A minibinder against an exopolysaccharide biosynthesis protein

Our starting design was an 80-residue minibinder whose three helices lay against a helix near the N-terminus of its target, an exopolysaccharide biosynthesis protein from Bacillota. Every structure and binding change here was computed, not measured.

The target sequence: MGKVKNVIIKINDKLEKRKLRQNLKSTDFTIISNNCWGSFTYQKYGIEYKSPTVGLYILGHDFVKLCANWEVYFKYKLEFIPWEQASYYYALVNEKPYPVARLRDIEIYFMHYHSEKEAADKWYRRIKRINPEHMIFKLSQREECSKRDIENFMQLPLKHKVCFAYDKVDGTINIPELKGFSGDEMKTINRYYDDLTILNE

The starting binder: GAEYTPRQQAFVDASRQFSETDDLDTRKALARKLVDLILQAAEDVARDGVGQDGDTSAEYRQWARQLRTLFEQHGLLPPQ

In silico complex, binder last:
Amino acid sequence: MGKVKNVIIKINDKLEKRKLRQNLKSTDFTIISNNCWGSFTYQKYGIEYKSPTVGLYILGHDFVKLCANWEVYFKYKLEFIPWEQASYYYALVNEKPYPVARLRDIEIYFMHYHSEKEAADKWYRRIKRINPEHMIFKLSQREECSKRDIENFMQLPLKHKVCFAYDKVDGTINIPELKGFSGDEMKTINRYYDDLTILNE
Amino acid sequence: GAEYTPRQQAFVDASRQFSETDDLDTRKALARKLVDLILQAAEDVARDGVGQDGDTSAEYRQWARQLRTLFEQHGLLPPQ
């Protein structure tokens, strides 16, 4: 059972991902996401990450700043700060600390990274994979993301963007369940939105 | 829609049959078939112009080697 079964499961998982990719017009997209939606999307299709915004969280206001001027922001150096100095640290106090960095005037919460070195190495390596010819910007309205942040995001001149919001704002996908949500965001979003819509745009 | 290719479908079916059988001779036959199907898939990927993310012929060949080694260790394939 053990190791043989595990290898077979991995191979079958690989085959499923190859099948799913047949529905994609291309796999060269860079997803700029305020949370893990981007990394889970790459994982769903078995695509190597082409974005620095994977396995992390960015507050709504900060994400709007990032998207408004992303070419400049990705040239700045990460400055890691003690987690106690982060703007949103009260939500983190009951979990193991993870790296938090300031990028000029925004904060990056490296939630799924185990060290500052890992976070920095992967951030700078993945920036080199950005495809400026196929950028997708995704905002989910969650903690520390106001209706105004959503409105400002939707006014940005971005060719390909999608926003999942619990406030009603024109052009967004309205998902009331996201307010105060603590479950599986991907499963919830999939009931309202087919990811092929933006991935094949 | 997205469908498995015939070779992909053969692997999925053979892996299910392998998990369901207790017969040793059948397990040995399925072990050989599973390794052969992955190696054939490696050739398909090589032929199809392998620019796709996440899939390379070398990766499929490595998985075949890993699986063959495990089958040998369990007495389902003869040692090389």
């Amino acid at each position: 059972m053990g190791k043989v079964k595990n290898v077979i499961i991995k191979i079958n998982d690989k085959l499923e991902k190859r099948k799913l990719r047949q529905n994609l017009k291309s796999t060269d997209f860079t997803i700029i996401s305020n949370n893990c939606w981007g990394s889970f999307t790459y994982q769903k299709y078995g695509i190597e990450y082409k974005s620095p915004t994977v396995g992390l969280y960015i507050l709504g206001h900060d994400f709007v700043k990032l998207c408004a001027n992303w070419e400049v922001y990705f040239k700045y150096k990460l400055e890691f700060i003690p987690w106690e100095q982060a703007s949103y640290y009260y939500a983190l106090v009951n979990e193991k600390p993870y790296p938090v960095a300031r990028l000029r005037d925004i904060e990056i919460y490296f939630m799924h990274y185990h060290s500052e070195k890992e976070a920095a190495d992967k951030w700078y390596r993945r920036i080199k994979r950005i495809n400026p010819e196929h950028m997708i910007f995704k905002l989910s309205q969650r903690e520390e993301c106001s209706k105004r942040d959503i409105e400002n995001f939707m006014q940005l001149p971005l060719k390909h963007k999608v926003c999942f919001a619990y406030d009603k704002v024109d052009g967004t996908i309205n998902i009331p369940e996201l307010k105060g949500f603590s479950g599986d965001e991907m499963k919830t979003i999939n009931r309202y939105y087919d990811d092929l819509t933006i991935l094949n745009e | 829609g997205a469908e498995y290719t015939p070779r992909q479908q053969a692997f999925v079916d053979a892996s299910r049959q392998f998990s369901e059988t207790d017969d040793l001779d059948t397990r040995k036959a399925l072990a050989r078939k599973l390794v052969d199907l992955i190696l054939q898939a490696a050739e398909d990927v090589a032929r199809d112009g392998v620019g796709q993310d996440g899939d390379t012929s070398a990766e499929y060949r490595q998985w075949a080697r890993q699986l063959r080694t495990l089958f040998e260790q369990h007495g389902l394939l003869p040692p090389q």

The binder's helices covered a hydrophobic stripe formed by the target's Val4, Val7, Ile8, Ile11 and Leu15. The loop between its second and third helices lay beside a positively charged patch, the target's Lys14, Arg18 and Arg21. Each step edited the running best and was compared with it.

Step one was A2H+D55W+H74F, and this form was predicted to grip the target far less tightly than the start. The binder's Asp55 had formed salt bridges to target Lys14, Arg18 and Arg21, while its Ala2 rested on target Lys19 and its His74 grazed target Val4. The variant could not be placed reliably. Trading that acid for a bulky, neutral tryptophan was a plausible cause, though the edits were not separated.

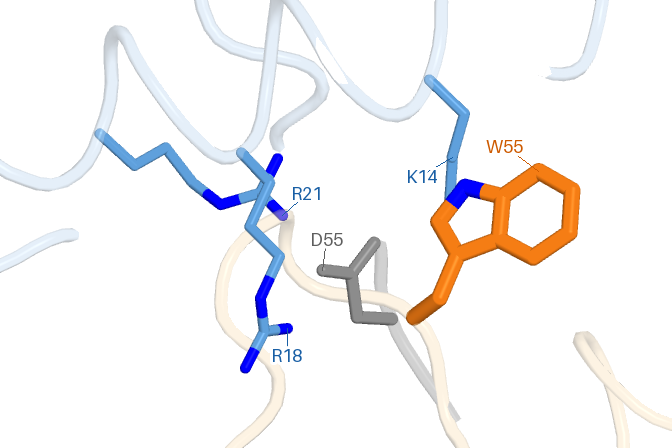
D55W, laid onto the starting pose, with the old side chain gray, the new one orange, and target Lys14, Arg18 and Arg21 blue. Throughout, dashed lines are the polar contacts of just the one model drawn; the text counts only contacts that most of the models share.

When A41F was modeled in step two, the complex was stabilized. Alanine at this position in the binder's second helix had made no lasting contact, whereas phenylalanine reached target Leu15. The ring probably covered exposed hydrophobic surface, outweighing the loss of binder Phe18's contacts with target Val4 and Ile8. This became the running best.

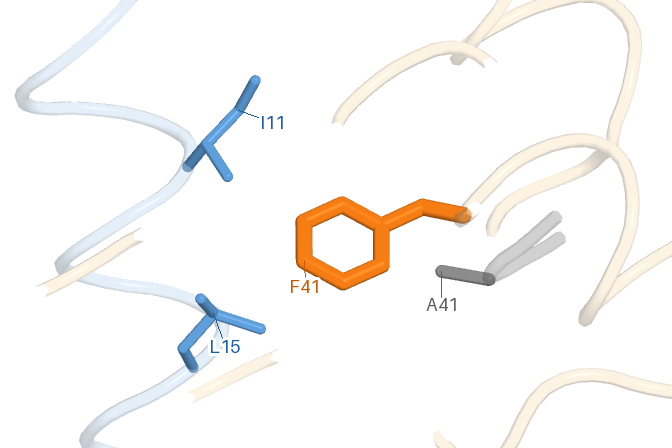
A41F beside target Ile11 and Leu15.

Step three, Y4F+F11H+Q52R, was predicted to be strongly affinity-reducing. Without its hydroxyl, binder residue 4 lost a hydrogen bond to target Glu16. In the first helix, binder His11 hydrogen-bonded to target Asn12 but set a more polar ring against target Ile11 and Leu15. Binder Arg52 gave up glutamine's packing on target Arg18 and added positive charge near a positive patch. Any of these could have hurt.

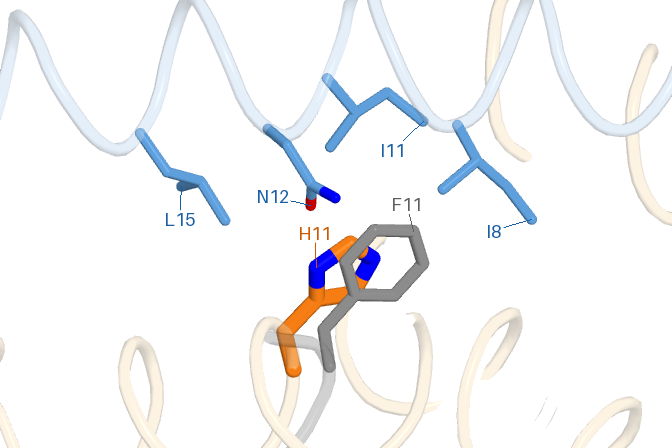
F11H among target Ile8, Ile11, Asn12 and Leu15.

In step four, the D53G+G54D+W63L form was computed to hold the target more tightly. The loop's acid moved along one place: binder residue 53 lost salt bridges to target Arg18 and Arg21, while binder Asp54 gained a salt bridge and a backbone hydrogen bond to target Lys14. In the third helix, leucine kept tryptophan's contacts with target Ile11 and Lys14 and exchanged target Lys10 for Val7, perhaps fitting the stripe better. No edit could be credited alone, and all three were carried forward.

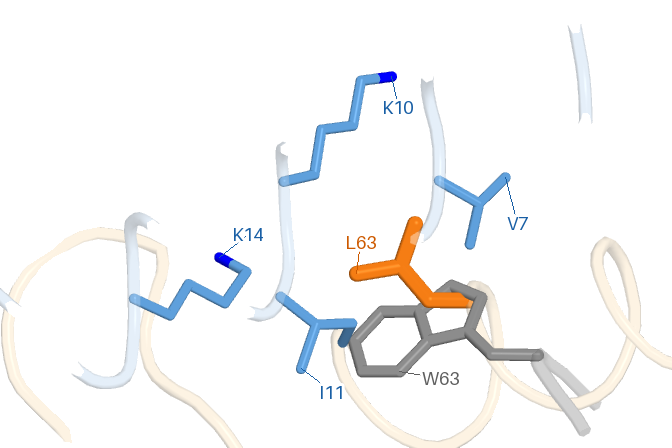
W63L with target Val7, Lys10, Ile11 and Lys14.

When I38Y was modeled in step five, the complex was greatly destabilized. Like isoleucine, tyrosine touched target Ile11 from the binder's second helix, but the neighboring binder Phe41 lost its own contact with that residue. The larger side chain may have crowded a snug site.

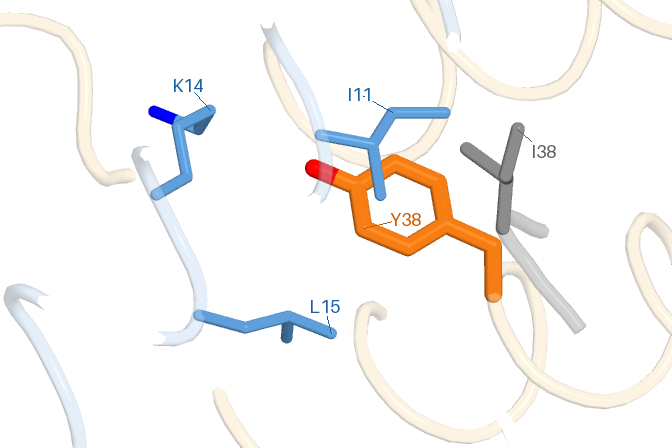
I38Y near target Ile11, Lys14 and Leu15.

Step six, Y4M+F41L+L63Y, came out as affinity-reducing in the prediction. Binder Met4 lacked the hydrogen bond to target Glu16, and binder Leu41 reached target Leu15 but no longer Ile11. Binder Tyr63 touched target Lys10 instead of Val7, as tryptophan had. New salt bridges to target Lys14 apparently did not offset these combined changes.

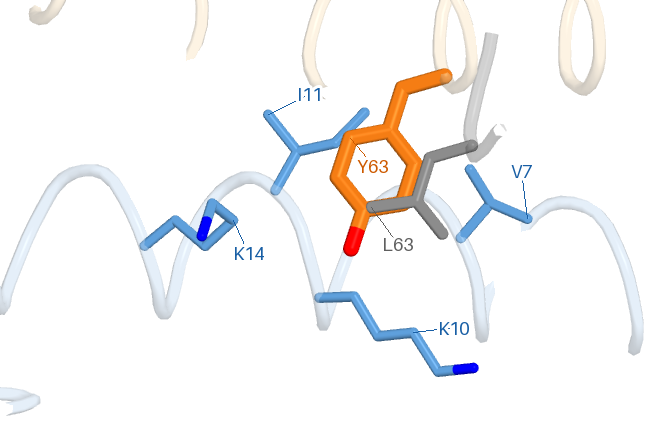
L63Y with target Val7, Lys10, Ile11 and Lys14.

In step seven, the G51P form was predicted to grip more tightly. Glycine in the binder's loop had had no steady partner, while proline lay against target Arg21 and made a backbone hydrogen bond to it. Nearby, binder Val50 settled onto target Arg18. Proline restricts backbone motion, so it may have held the loop in a useful shape. The edit joined the running best.

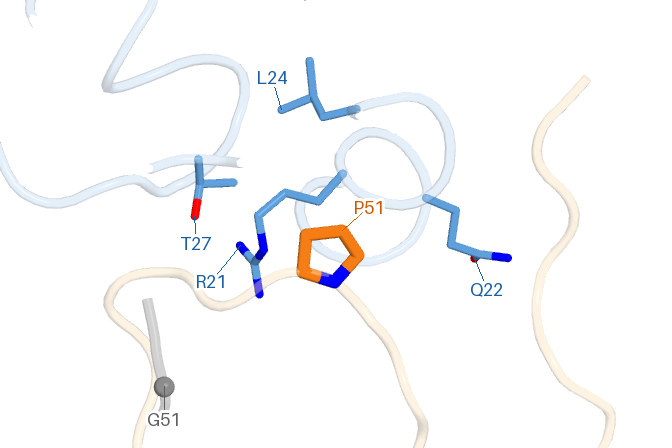
G51P, with the old binder laid onto the new pose, beside target Arg21, Gln22, Leu24 and Thr27.

Modeling Y4W in step eight destabilized the complex. Near the binder's N-terminus, tryptophan still covered target Leu15 and Lys19, but tyrosine's hydrogen bond to target Glu16 was gone. Phenylalanine and methionine had lost the same bond, which suggested that the hydroxyl mattered.

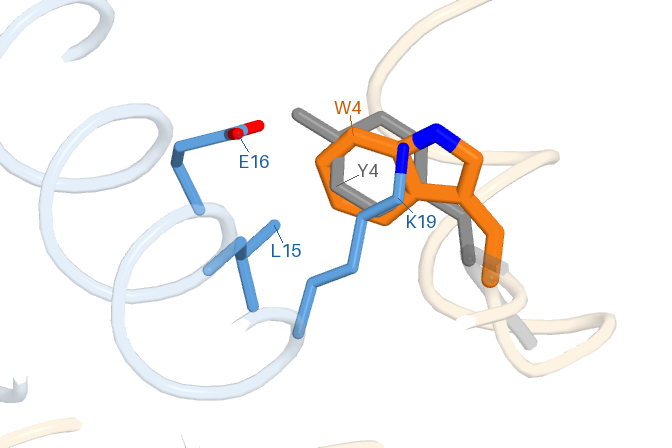
Y4W beside target Leu15, Glu16 and Lys19.

Step nine, D48E, was predicted to be affinity-neutral. Either acid in this binder loop formed a salt bridge to target Arg18, so the extra length seemed to matter little, even though binder Pro51 let go of target Arg21. The running best kept aspartate.

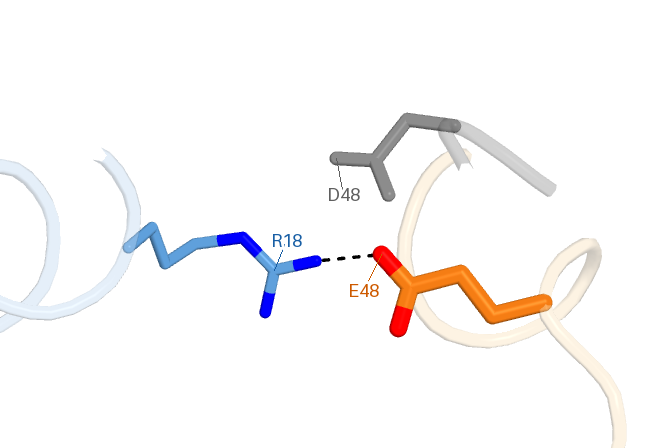
D48E, with the old binder laid onto the new pose, next to target Arg18.

In step ten, the Q8A form was computed to grip less tightly. Both side chains touched target Leu15 from the binder's first helix, so that contact alone did not explain the result. Alanine offers less surface, and binder Asp48 lost its salt bridge to target Arg18; either might have contributed.

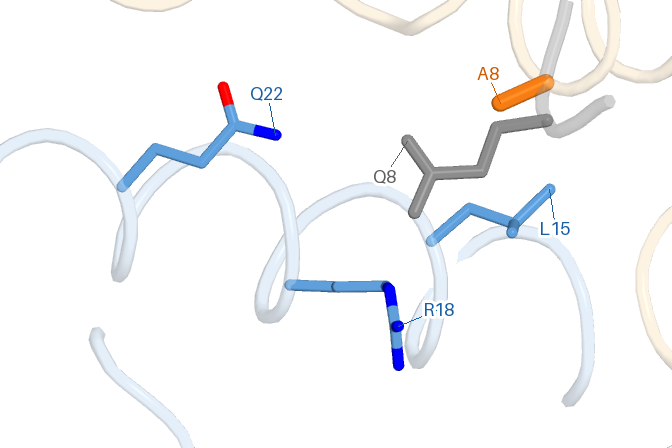
Q8A near target Leu15, Arg18 and Gln22.

When I38F was modeled in step eleven, the complex was greatly destabilized. The ring retained isoleucine's contact with target Ile11, but binder Phe41 again came off that residue, and binder Gln8 came off target Leu15. Since phenylalanine has no hydroxyl, its resemblance to tyrosine pointed to size or shape rather than polarity.

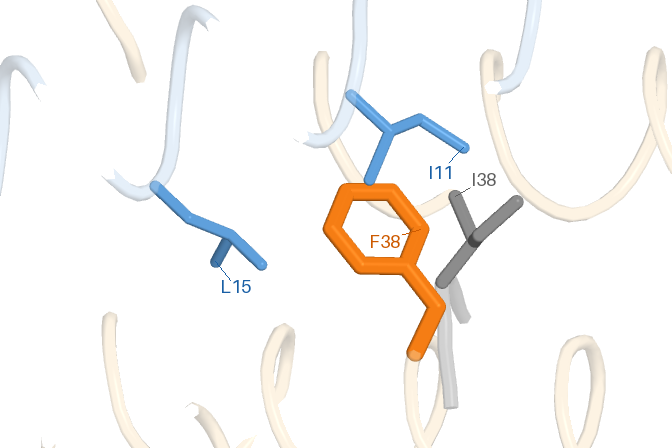
I38F beside target Ile11 and Leu15.

Step twelve, A2V, left predicted affinity about the same. Alanine had rested on target Lys19, while valine only brushed target Lys19 and Asn23. This position at the binder's tip probably contributed little, and the edit was not kept.

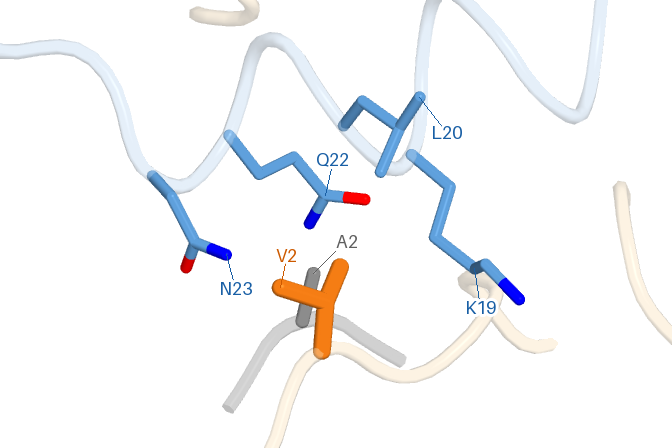
A2V near target Lys19, Leu20, Gln22 and Asn23.

Step thirteen was I38Y, now with binder Pro51 present, and this form was predicted to grip far less tightly. Tyrosine again met target Ile11 while binder Phe41 lost contact with it. The altered loop evidently did nothing to accommodate a ring here.

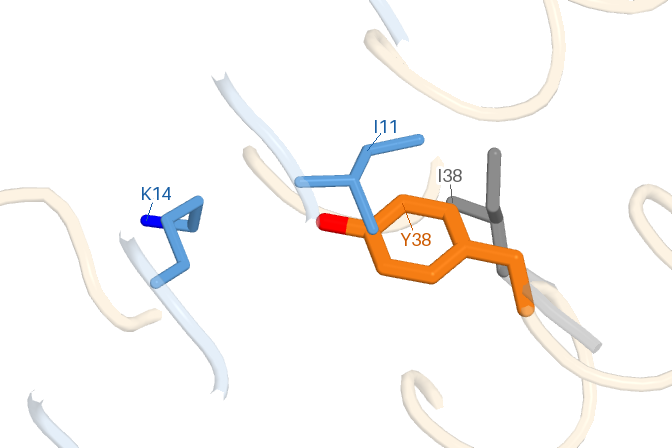
I38Y with target Ile11 and Lys14.

When E3R+D48N+L63R was modeled in step fourteen, the complex was strongly destabilized. Binder Arg3 gained a backbone hydrogen bond to target Gln22, which glutamate had only grazed, but the neutral binder Asn48 lost the salt bridge to target Arg18. Binder Arg63 gave up leucine's packing on target Val7 and brought a positive charge close to target Lys14. Poorer charge matching was a likely cause, although no edit was isolated.

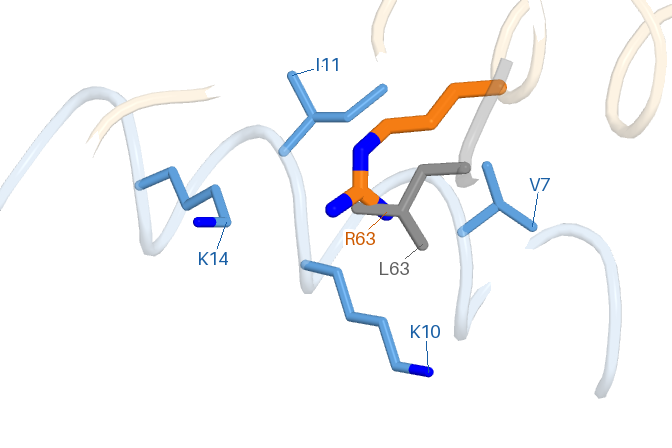
L63R among target Val7, Lys10, Ile11 and Lys14.

Step fifteen, V12S, was predicted to be sharply affinity-reducing. Valine in the binder's first helix had only skimmed target Asn12 and Leu15, and serine made no lasting contact, so direct contacts hardly explained so large an effect. Valine may have supported the binder's own packing in a way that small, polar serine could not.

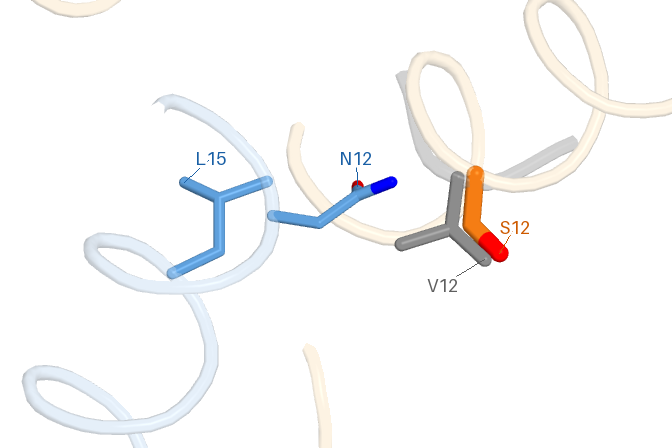
V12S near target Asn12 and Leu15.

In step sixteen, the E3Q form was expected to grip about as tightly as the running best. Both side chains in the binder's N-terminal loop made only glancing contact with target Lys19 and Gln22, so the charge seemed dispensable there. Glutamate stayed.

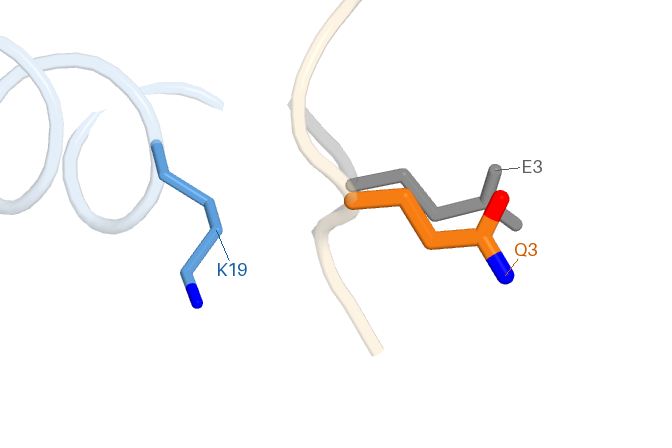
E3Q beside target Lys19.

The best design overall was therefore the one from step seven, carrying A41F+G51P+D53G+G54D+W63L. It was predicted to bind far better than the start, with a confidently modeled interface.

Its sequence: GAEYTPRQQAFVDASRQFSETDDLDTRKALARKLVDLILQFAEDVARDGVPQGDDTSAEYRQLARQLRTLFEQHGLLPPQ

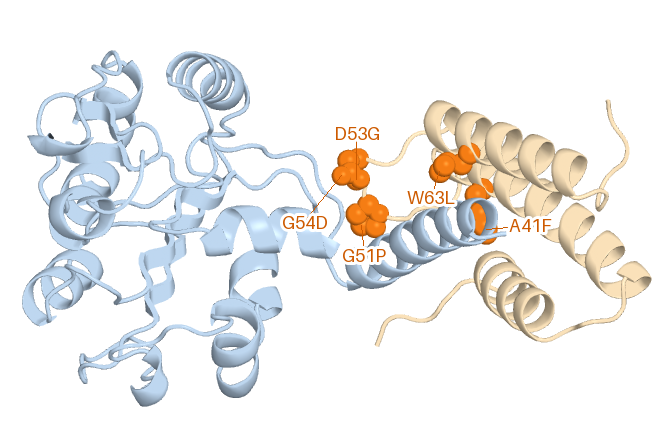
The whole final complex, with the target pale blue, the binder pale orange, and side chains that differ from the start as orange spheres.

So what did this target want from a binder? Along its hydrophobic stripe, the predictions favored closely fitted nonpolar side chains: binder Phe11 and Phe41 over target Ile11 and Leu15, binder Ile38 against target Ile11, and binder Leu63, Leu67, Leu70 and Phe71 toward target Val7 and Val4. Around the positive patch, they favored a binder with acids at 48, 55 and 59 and proline at 51. They also favored keeping the binder's Gln8, its Val12, and its Tyr4 with the hydrogen bond to target Glu16.

The clearest things to avoid in the binder were an aromatic ring at 38 and serine at 12. Less directly, the combined edits argued against removing acids that faced the target's basic residues without replacing them, or putting positive charge beside those residues.